The target is a phage protein, and the binder is a nanobody with three binding loops, CDR1 to CDR3. The site spans target strands and neighboring loops, mixing hydrophobic and charged side chains.

Target sequence: MAKTTLIAKAYRWFVGAFGNLSISPTLVAKLAAVPAGDVVAFGDKVEPNLKVVGVTLFTSALGASTTITAKIGTTTIINAESTATAVAKYIPVDDLMTEADQEISLTVGGGTATGTAKLKLHYEVIGNL

Starting nanobody: QVQLVESGGGSVQAGGSLRLSCAASGKIDDLYIMGWFRQAPGKEREGVAALLVAGGRPYYADSVKGRFTVSLDNAKNTVYLQMNSLKPEDTALYYCAALKITPDYDGYPFKPNYWGQGTQVTVSA

The predicted pose of the binder on its target:
Amino acid sequence: MAKTTLIAKAYRWFVGAFGNLSISPTLVAKLAAVPAGDVVAFGDKVEPNLKVVGVTLFTSALGASTTITAKIGTTTIINAESTATAVAKYIPVDDLMTEADQEISLTVGGGTATGTAKLKLHYEVIGNL
Amino acid sequence: QVQLVESGGGSVQAGGSLRLSCAASGKIDDLYIMGWFRQAPGKEREGVAALLVAGGRPYYADSVKGRFTVSLDNAKNTVYLQMNSLKPEDTALYYCAALKITPDYDGYPFKPNYWGQGTQVTVSA
């Protein structure tokens, strides 16, 4: 299993568009002939104590039959989304509380992936729980 | 490429109810947020209620929480605003708005890409 670590710019800011909804900076993975089964990590750890409510996935077409699975720690947030064509999609997540030392990762499936995958987490900041 | 058409505005006495509708048409399959803004005379336009199109999770301005409900009928591509317990200060021109998210969008400030023409709501004391 090959792991490619990217320099992640984990930047968090709180945006009060309507209450406490916030959107992370864009996490970018550039994939160069990444075989099915391989995992790509985004480097830095996620901010703990966020309630993740969704994720936006943007990809180029990554290759015939390809899929992307994304996880925070061991919890799946994107399950085998088809990337045979370009993707621009918001995917709801059952409320997921982040913990310390969790990473965001992508796993390629279905084929060999080449192109760009971008993620944005959508989260609510939980103050005193 | 996205068209938003509001309806359901009108006049009502304080304590009354109205339901606004906003029908979306055109290239709408990648809308991220739909919602409602309002502008009272002499005031800046403000957010009222919005929802995430996928999943329907709603968000409200503090001034309307508990009184207004935003909802979406996916089959009709129509977002609704149910307004209960209306007050004179709710008098405004109400706009439907929609946002397509892009990789460059950082969520601040919240800036919808598409706007309706507006529908008037008038609440008498």

All structures and binding effects here come from computation, not experiment. Numbering runs sequentially along each chain. Edited residues are the nanobody's, and the residues they touch are the target's.

## Round 1

Q: CDR3's Asp106 grazes Lys120. What does Asp106 to Tyr do?

A: Predicted affinity is essentially unchanged, so the starting design remains the current lead. The tyrosine brushes Trp13, apparently trading one marginal contact for another.

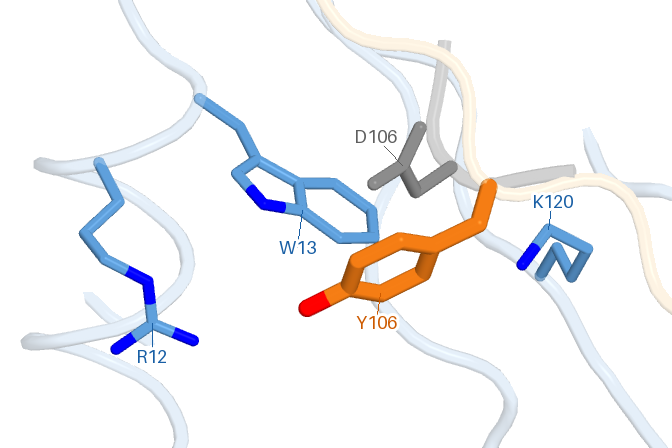
Asp106 to Tyr near Trp13 and Lys120, with the old side chain gray, the new one orange and target residues blue. The close-ups each come from a single predicted structure, whose polar contacts are dashed; the text goes by what most predictions agree on, which may be fewer bonds.

## Round 2

Q: CDR3's Pro103 rests on Phe58 and makes a backbone hydrogen bond to Thr26. How does Pro103 to Asn fare?

A: It is predicted to bind worse, and no reliable pose emerges. Proline's rigid ring may hold the loop in shape.

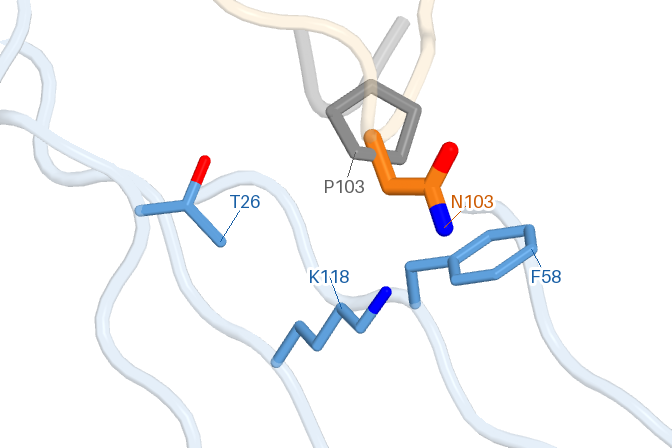
Pro103 to Asn, with Thr26 and Phe58.

## Round 3

Q: What about Pro103 to Tyr, at that same contact with Phe58 and Thr26?

A: Predicted affinity is lower, again without a dependable pose. Neither a polar nor an aromatic replacement serves, suggesting that proline's shape matters.

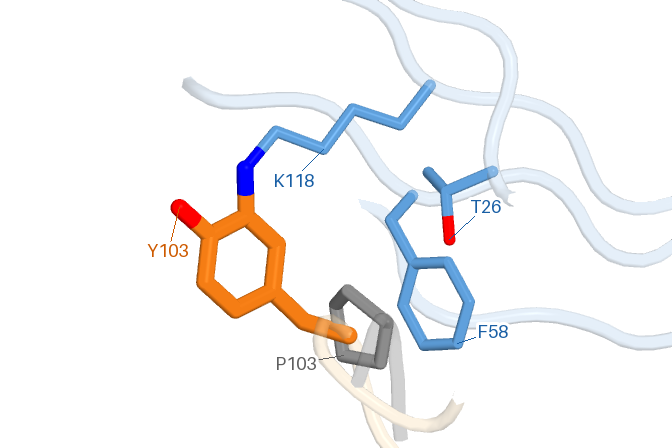
Pro103 to Tyr, with Thr26 and Phe58.

## Round 4

Q: CDR2's Tyr59 touches Phe18 and Leu21 and hydrogen-bonds to Glu124, while CDR3's Phe110 lies against Ala17. What follows from Tyr59 to Lys with Phe110 to Tyr?

A: Predicted affinity increases, making this the current lead. Lys59 meets Asn20 and Leu21 and forms a salt bridge with Glu124, while Tyr110 skims Trp13. The nanobody shifts, and its Tyr32 leaves Tyr90 and His122. Pairing opposite charges plausibly helps, though either edit could be responsible.

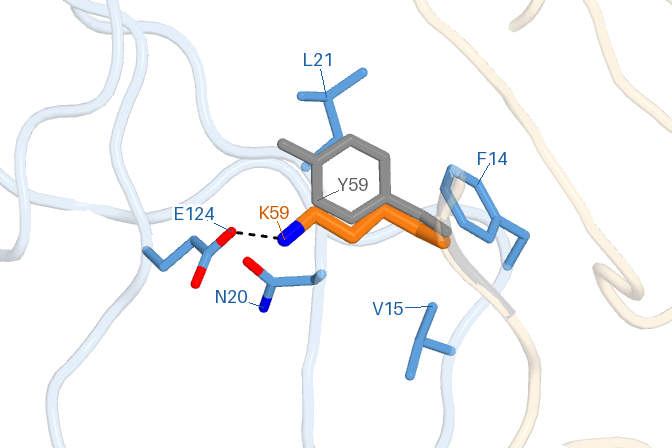
Tyr59 to Lys, with Asn20, Leu21 and Glu124.

## Round 5

Q: CDR3's Tyr105 hydrogen-bonds to Lys120 through the backbone, and Tyr110 skims Trp13. What happens with Tyr105 to Leu plus Tyr110 to Phe?

A: The pair is predicted to be very damaging and yields no trustworthy pose. Leucine could keep a backbone bond, so these contacts do not explain the drop.

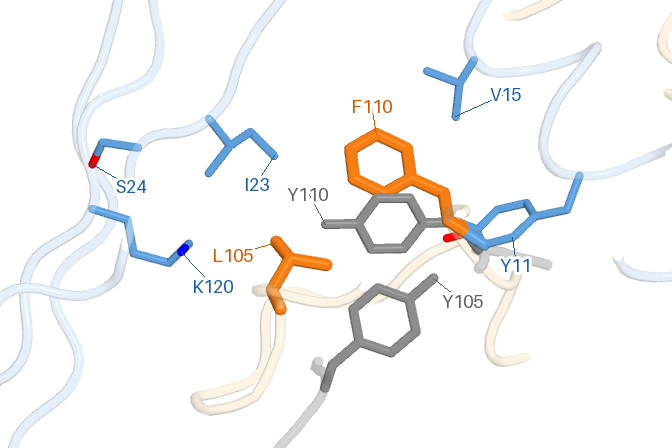
Tyr105 to Leu and Tyr110 to Phe, with Ile23 and Lys120.

## Round 6

Q: CDR2's Leu52 sits against Tyr90. What does Leu52 to Phe change?

A: It is predicted to boost binding and joins the current lead. Phe52 keeps Tyr90 and also reaches Leu21, Val53 and His122, so the larger ring probably covers this mostly hydrophobic patch more fully. As the pose adjusts, the nanobody's Ile33 gains Phe18 and its Ile101 gains Thr56.

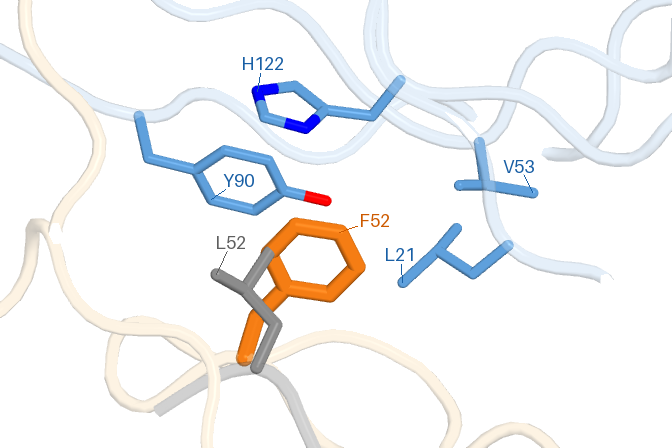
Leu52 to Phe, with Leu21, Val53, Tyr90 and His122.

## Round 7

Q: CDR2's Ala54 touches Tyr90, and CDR3's Tyr108 has no consistent partner. How do Ala54 to Ile and Tyr108 to Asp fare together?

A: Predicted affinity decreases sharply. Ile54 still touches Tyr90 and Asp108 grazes Phe14, but the nanobody's Phe52 loses Val53. Added bulk may disturb that packing, or the new charge may suit hydrophobic surroundings poorly.

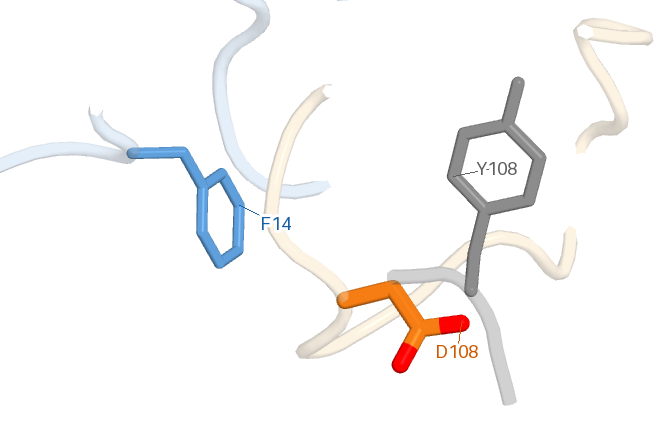
Tyr108 to Asp, with Phe14.

## Round 8

Q: Phe52 covers Leu21, Val53, Tyr90 and His122, while CDR3's Ala98 brushes Phe18. What comes of Phe52 to Leu with Ala98 to Val?

A: This design is predicted to bind worse. Leu52 retains only Tyr90, and Val98 finds no lasting contact. The shifted pose adds a salt bridge from the nanobody's Asp104 to Lys118, evidently not enough to compensate. Losing the ring is the likely cost, given round 6.

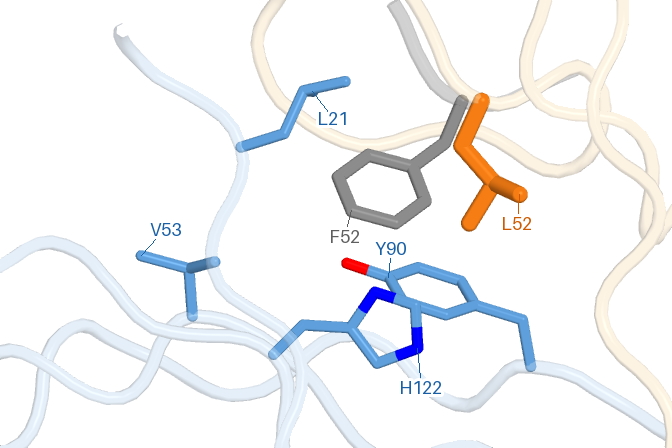
Phe52 to Leu, with Leu21, Val53, Tyr90 and His122.

## Round 9

Q: Pro103 still meets Thr26 and Phe58, and Tyr110 now lies against Ile23. What about Pro103 to Ala with Tyr110 to Phe?

A: Predicted affinity is much lower. Ala103 keeps Phe58 but loses the Thr26 bond, Phe110 moves to Phe18, and the nanobody's Ile33 leaves Phe18 and Leu21. A looser CDR3 would fit the earlier proline results, though both edits may contribute.

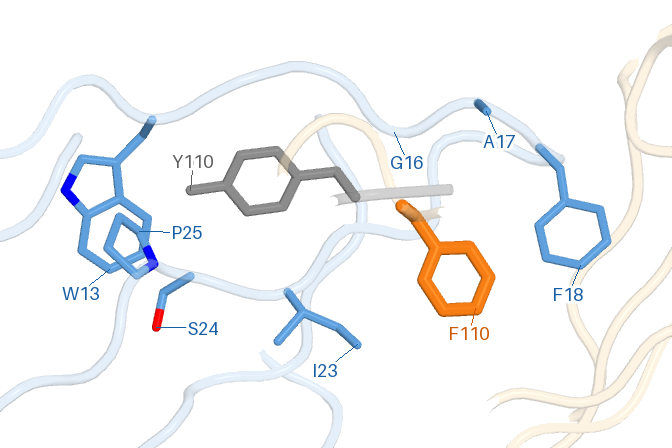
Tyr110 to Phe, with Phe18 and Ile23.

## Round 10

Q: CDR2's Gly56 skims Pro92, and CDR3's Ile101 nestles against Thr56, Phe58 and His122. What do Gly56 to Ala and Ile101 to Leu do?

A: They are predicted to diminish binding greatly, leaving no reliable pose. The loop may need glycine's flexibility, or the target surface may prefer isoleucine's branching.

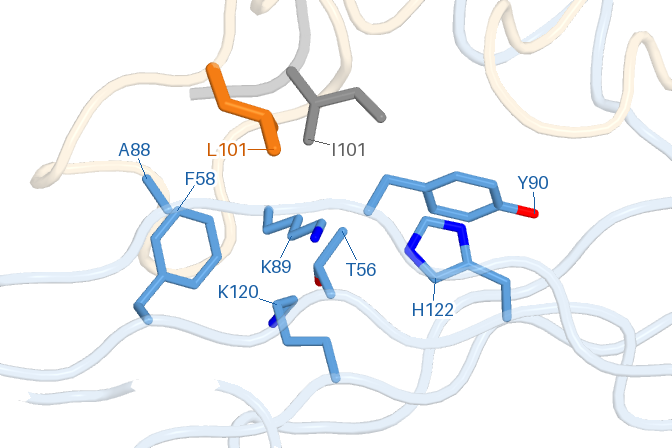
Ile101 to Leu, with Thr56, Phe58 and His122.

## Round 11

Q: Lys59 now touches Val53 and forms salt bridges with Asp95 and Glu124, while Tyr110 contacts Ile23. How does Lys59 to Tyr with Tyr110 to Phe compare?

A: Predicted affinity decreases. In a shifted pose, Tyr59 touches Leu21 and hydrogen-bonds to Glu124, and Phe110 settles on Phe18. The lost salt bridges may matter, but as in round 4, the edits cannot be separated.

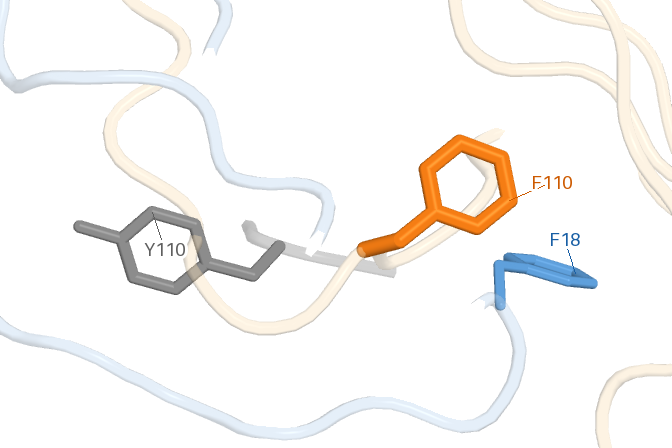
Tyr110 to Phe, with Phe18.

## Round 12

Q: CDR1's Leu31 leans on Ala88 and Lys89, and Gly56 skims Pro92. What is the effect of Leu31 to Ile plus Gly56 to Asn?

A: The variant is predicted to bind far worse, with no dependable pose. Both glycine replacements accompany steep drops, hinting that a side chain fits poorly there, but neither comes alone.

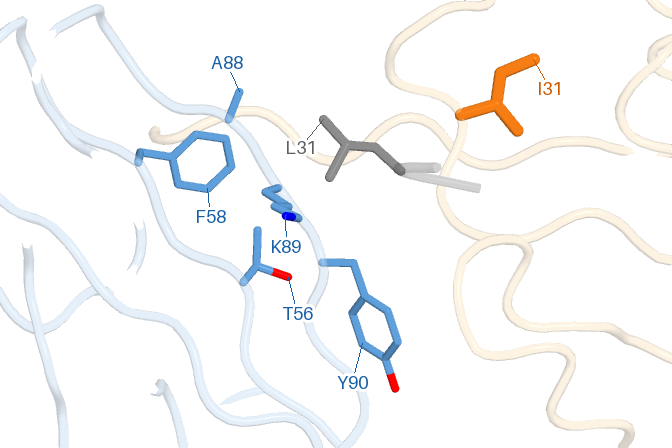
Leu31 to Ile, with Ala88 and Lys89.

## Round 13

Q: CDR1's Ile33 contacts Phe18 and Leu21, while Tyr105 now just brushes Thr26. What about Ile33 to Leu with Tyr105 to Leu?

A: The combination is predicted to be very damaging, and its pose is uncertain. Leu105 also features in round 5, so the tyrosine may support CDR3, though altered packing at position 33 could equally be the cause.

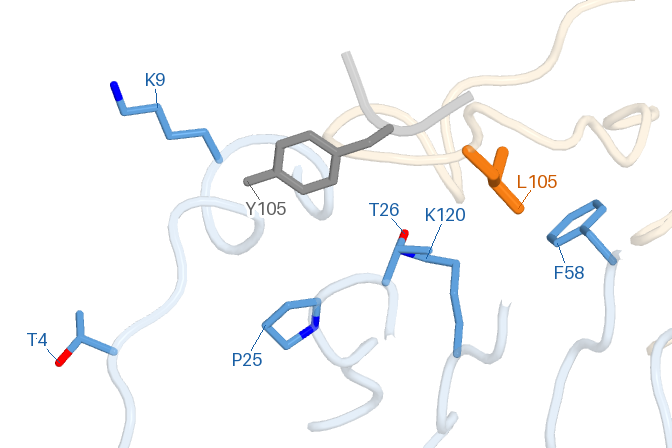
Tyr105 to Leu, with Thr26 and Lys120.

## Round 14

Q: Phe52 covers Leu21, Val53, Tyr90 and His122, and CDR3's Gly107 has no regular partner. What happens with Phe52 to Trp and Gly107 to Val?

A: The pair is predicted to be advantageous and enters the current lead. Trp52 keeps the whole patch and adds a hydrogen bond to His122, which phenylalanine's ring cannot donate. Val107 grazes Ile23, and the shifted nanobody's Ile33 releases Phe18 and Leu21. Tryptophan seems the likelier contributor, though valine could help shape CDR3.

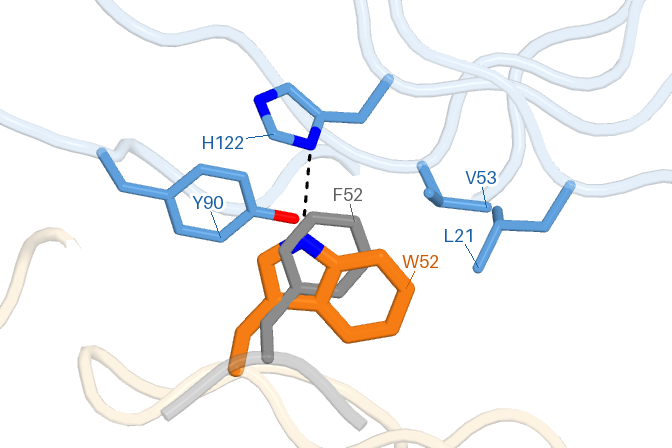
Phe52 to Trp, with Leu21, Val53, Tyr90 and His122.

## Round 15

Q: Trp52 covers that patch and bonds to His122, while Pro103 meets Thr26 and Phe58. How do Trp52 to Leu and Pro103 to Ala fare?

A: Predicted affinity is far lower, and no convincing pose emerges. Losing aromatic coverage and loop rigidity together may explain it.

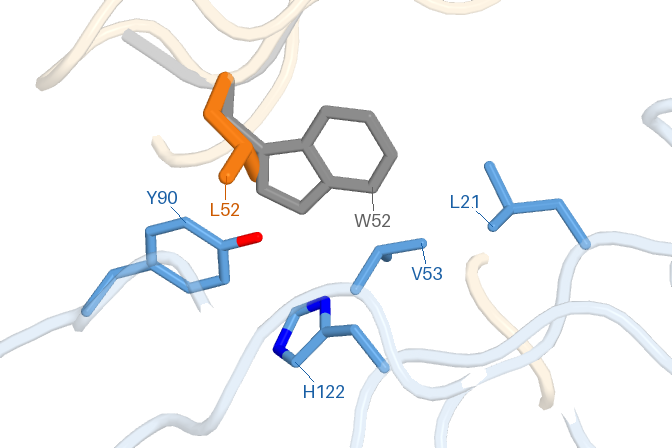
Trp52 to Leu, with Leu21, Val53, Tyr90 and His122.

## What this target wants

The best design comes from round 14 and carries Leu52 to Trp, Tyr59 to Lys, Gly107 to Val and Phe110 to Tyr. It is predicted to bind far better than the start, with moderate confidence in the modelled interface.

Final nanobody: QVQLVESGGGSVQAGGSLRLSCAASGKIDDLYIMGWFRQAPGKEREGVAALWVAGGRPKYADSVKGRFTVSLDNAKNTVYLQMNSLKPEDTALYYCAALKITPDYDVYPYKPNYWGQGTQVTVSA

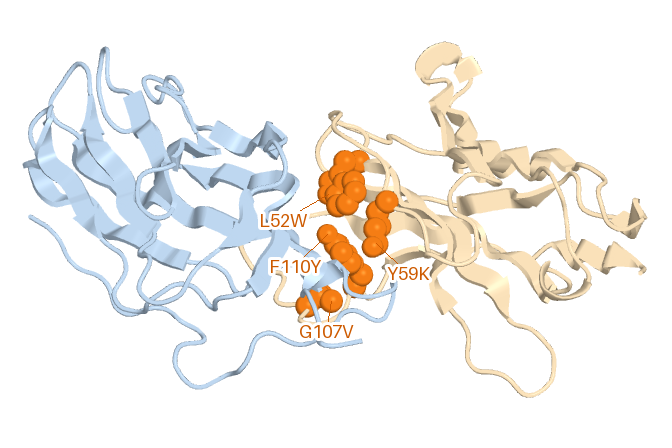
The final complex, with the target pale blue, the nanobody pale orange and side chains that differ from the start as orange spheres.

Most clearly, the predictions favor a large aromatic at nanobody position 52, covering the target's Leu21, Val53, Tyr90 and His122, and proline at 103, against its Phe58. They also favor Lys59 and Tyr110 as a pair, with the lysine's positive charge facing the target's Glu124 and the tyrosine on its Phe18, Leu21 and Ile23. Around these, the nanobody's Ile101 and Leu31 supply hydrophobic packing, while its Arg57 and Asp106 form salt bridges with the target's Asp95 and Lys120.

The predictions argue against shrinking position 52 to leucine or replacing Pro103. On evidence from paired edits only, they also discourage replacing Gly56 or Tyr105, combining a bulkier position 54 with an acidic 108, and swapping leucine and isoleucine at 31, 33 or 101.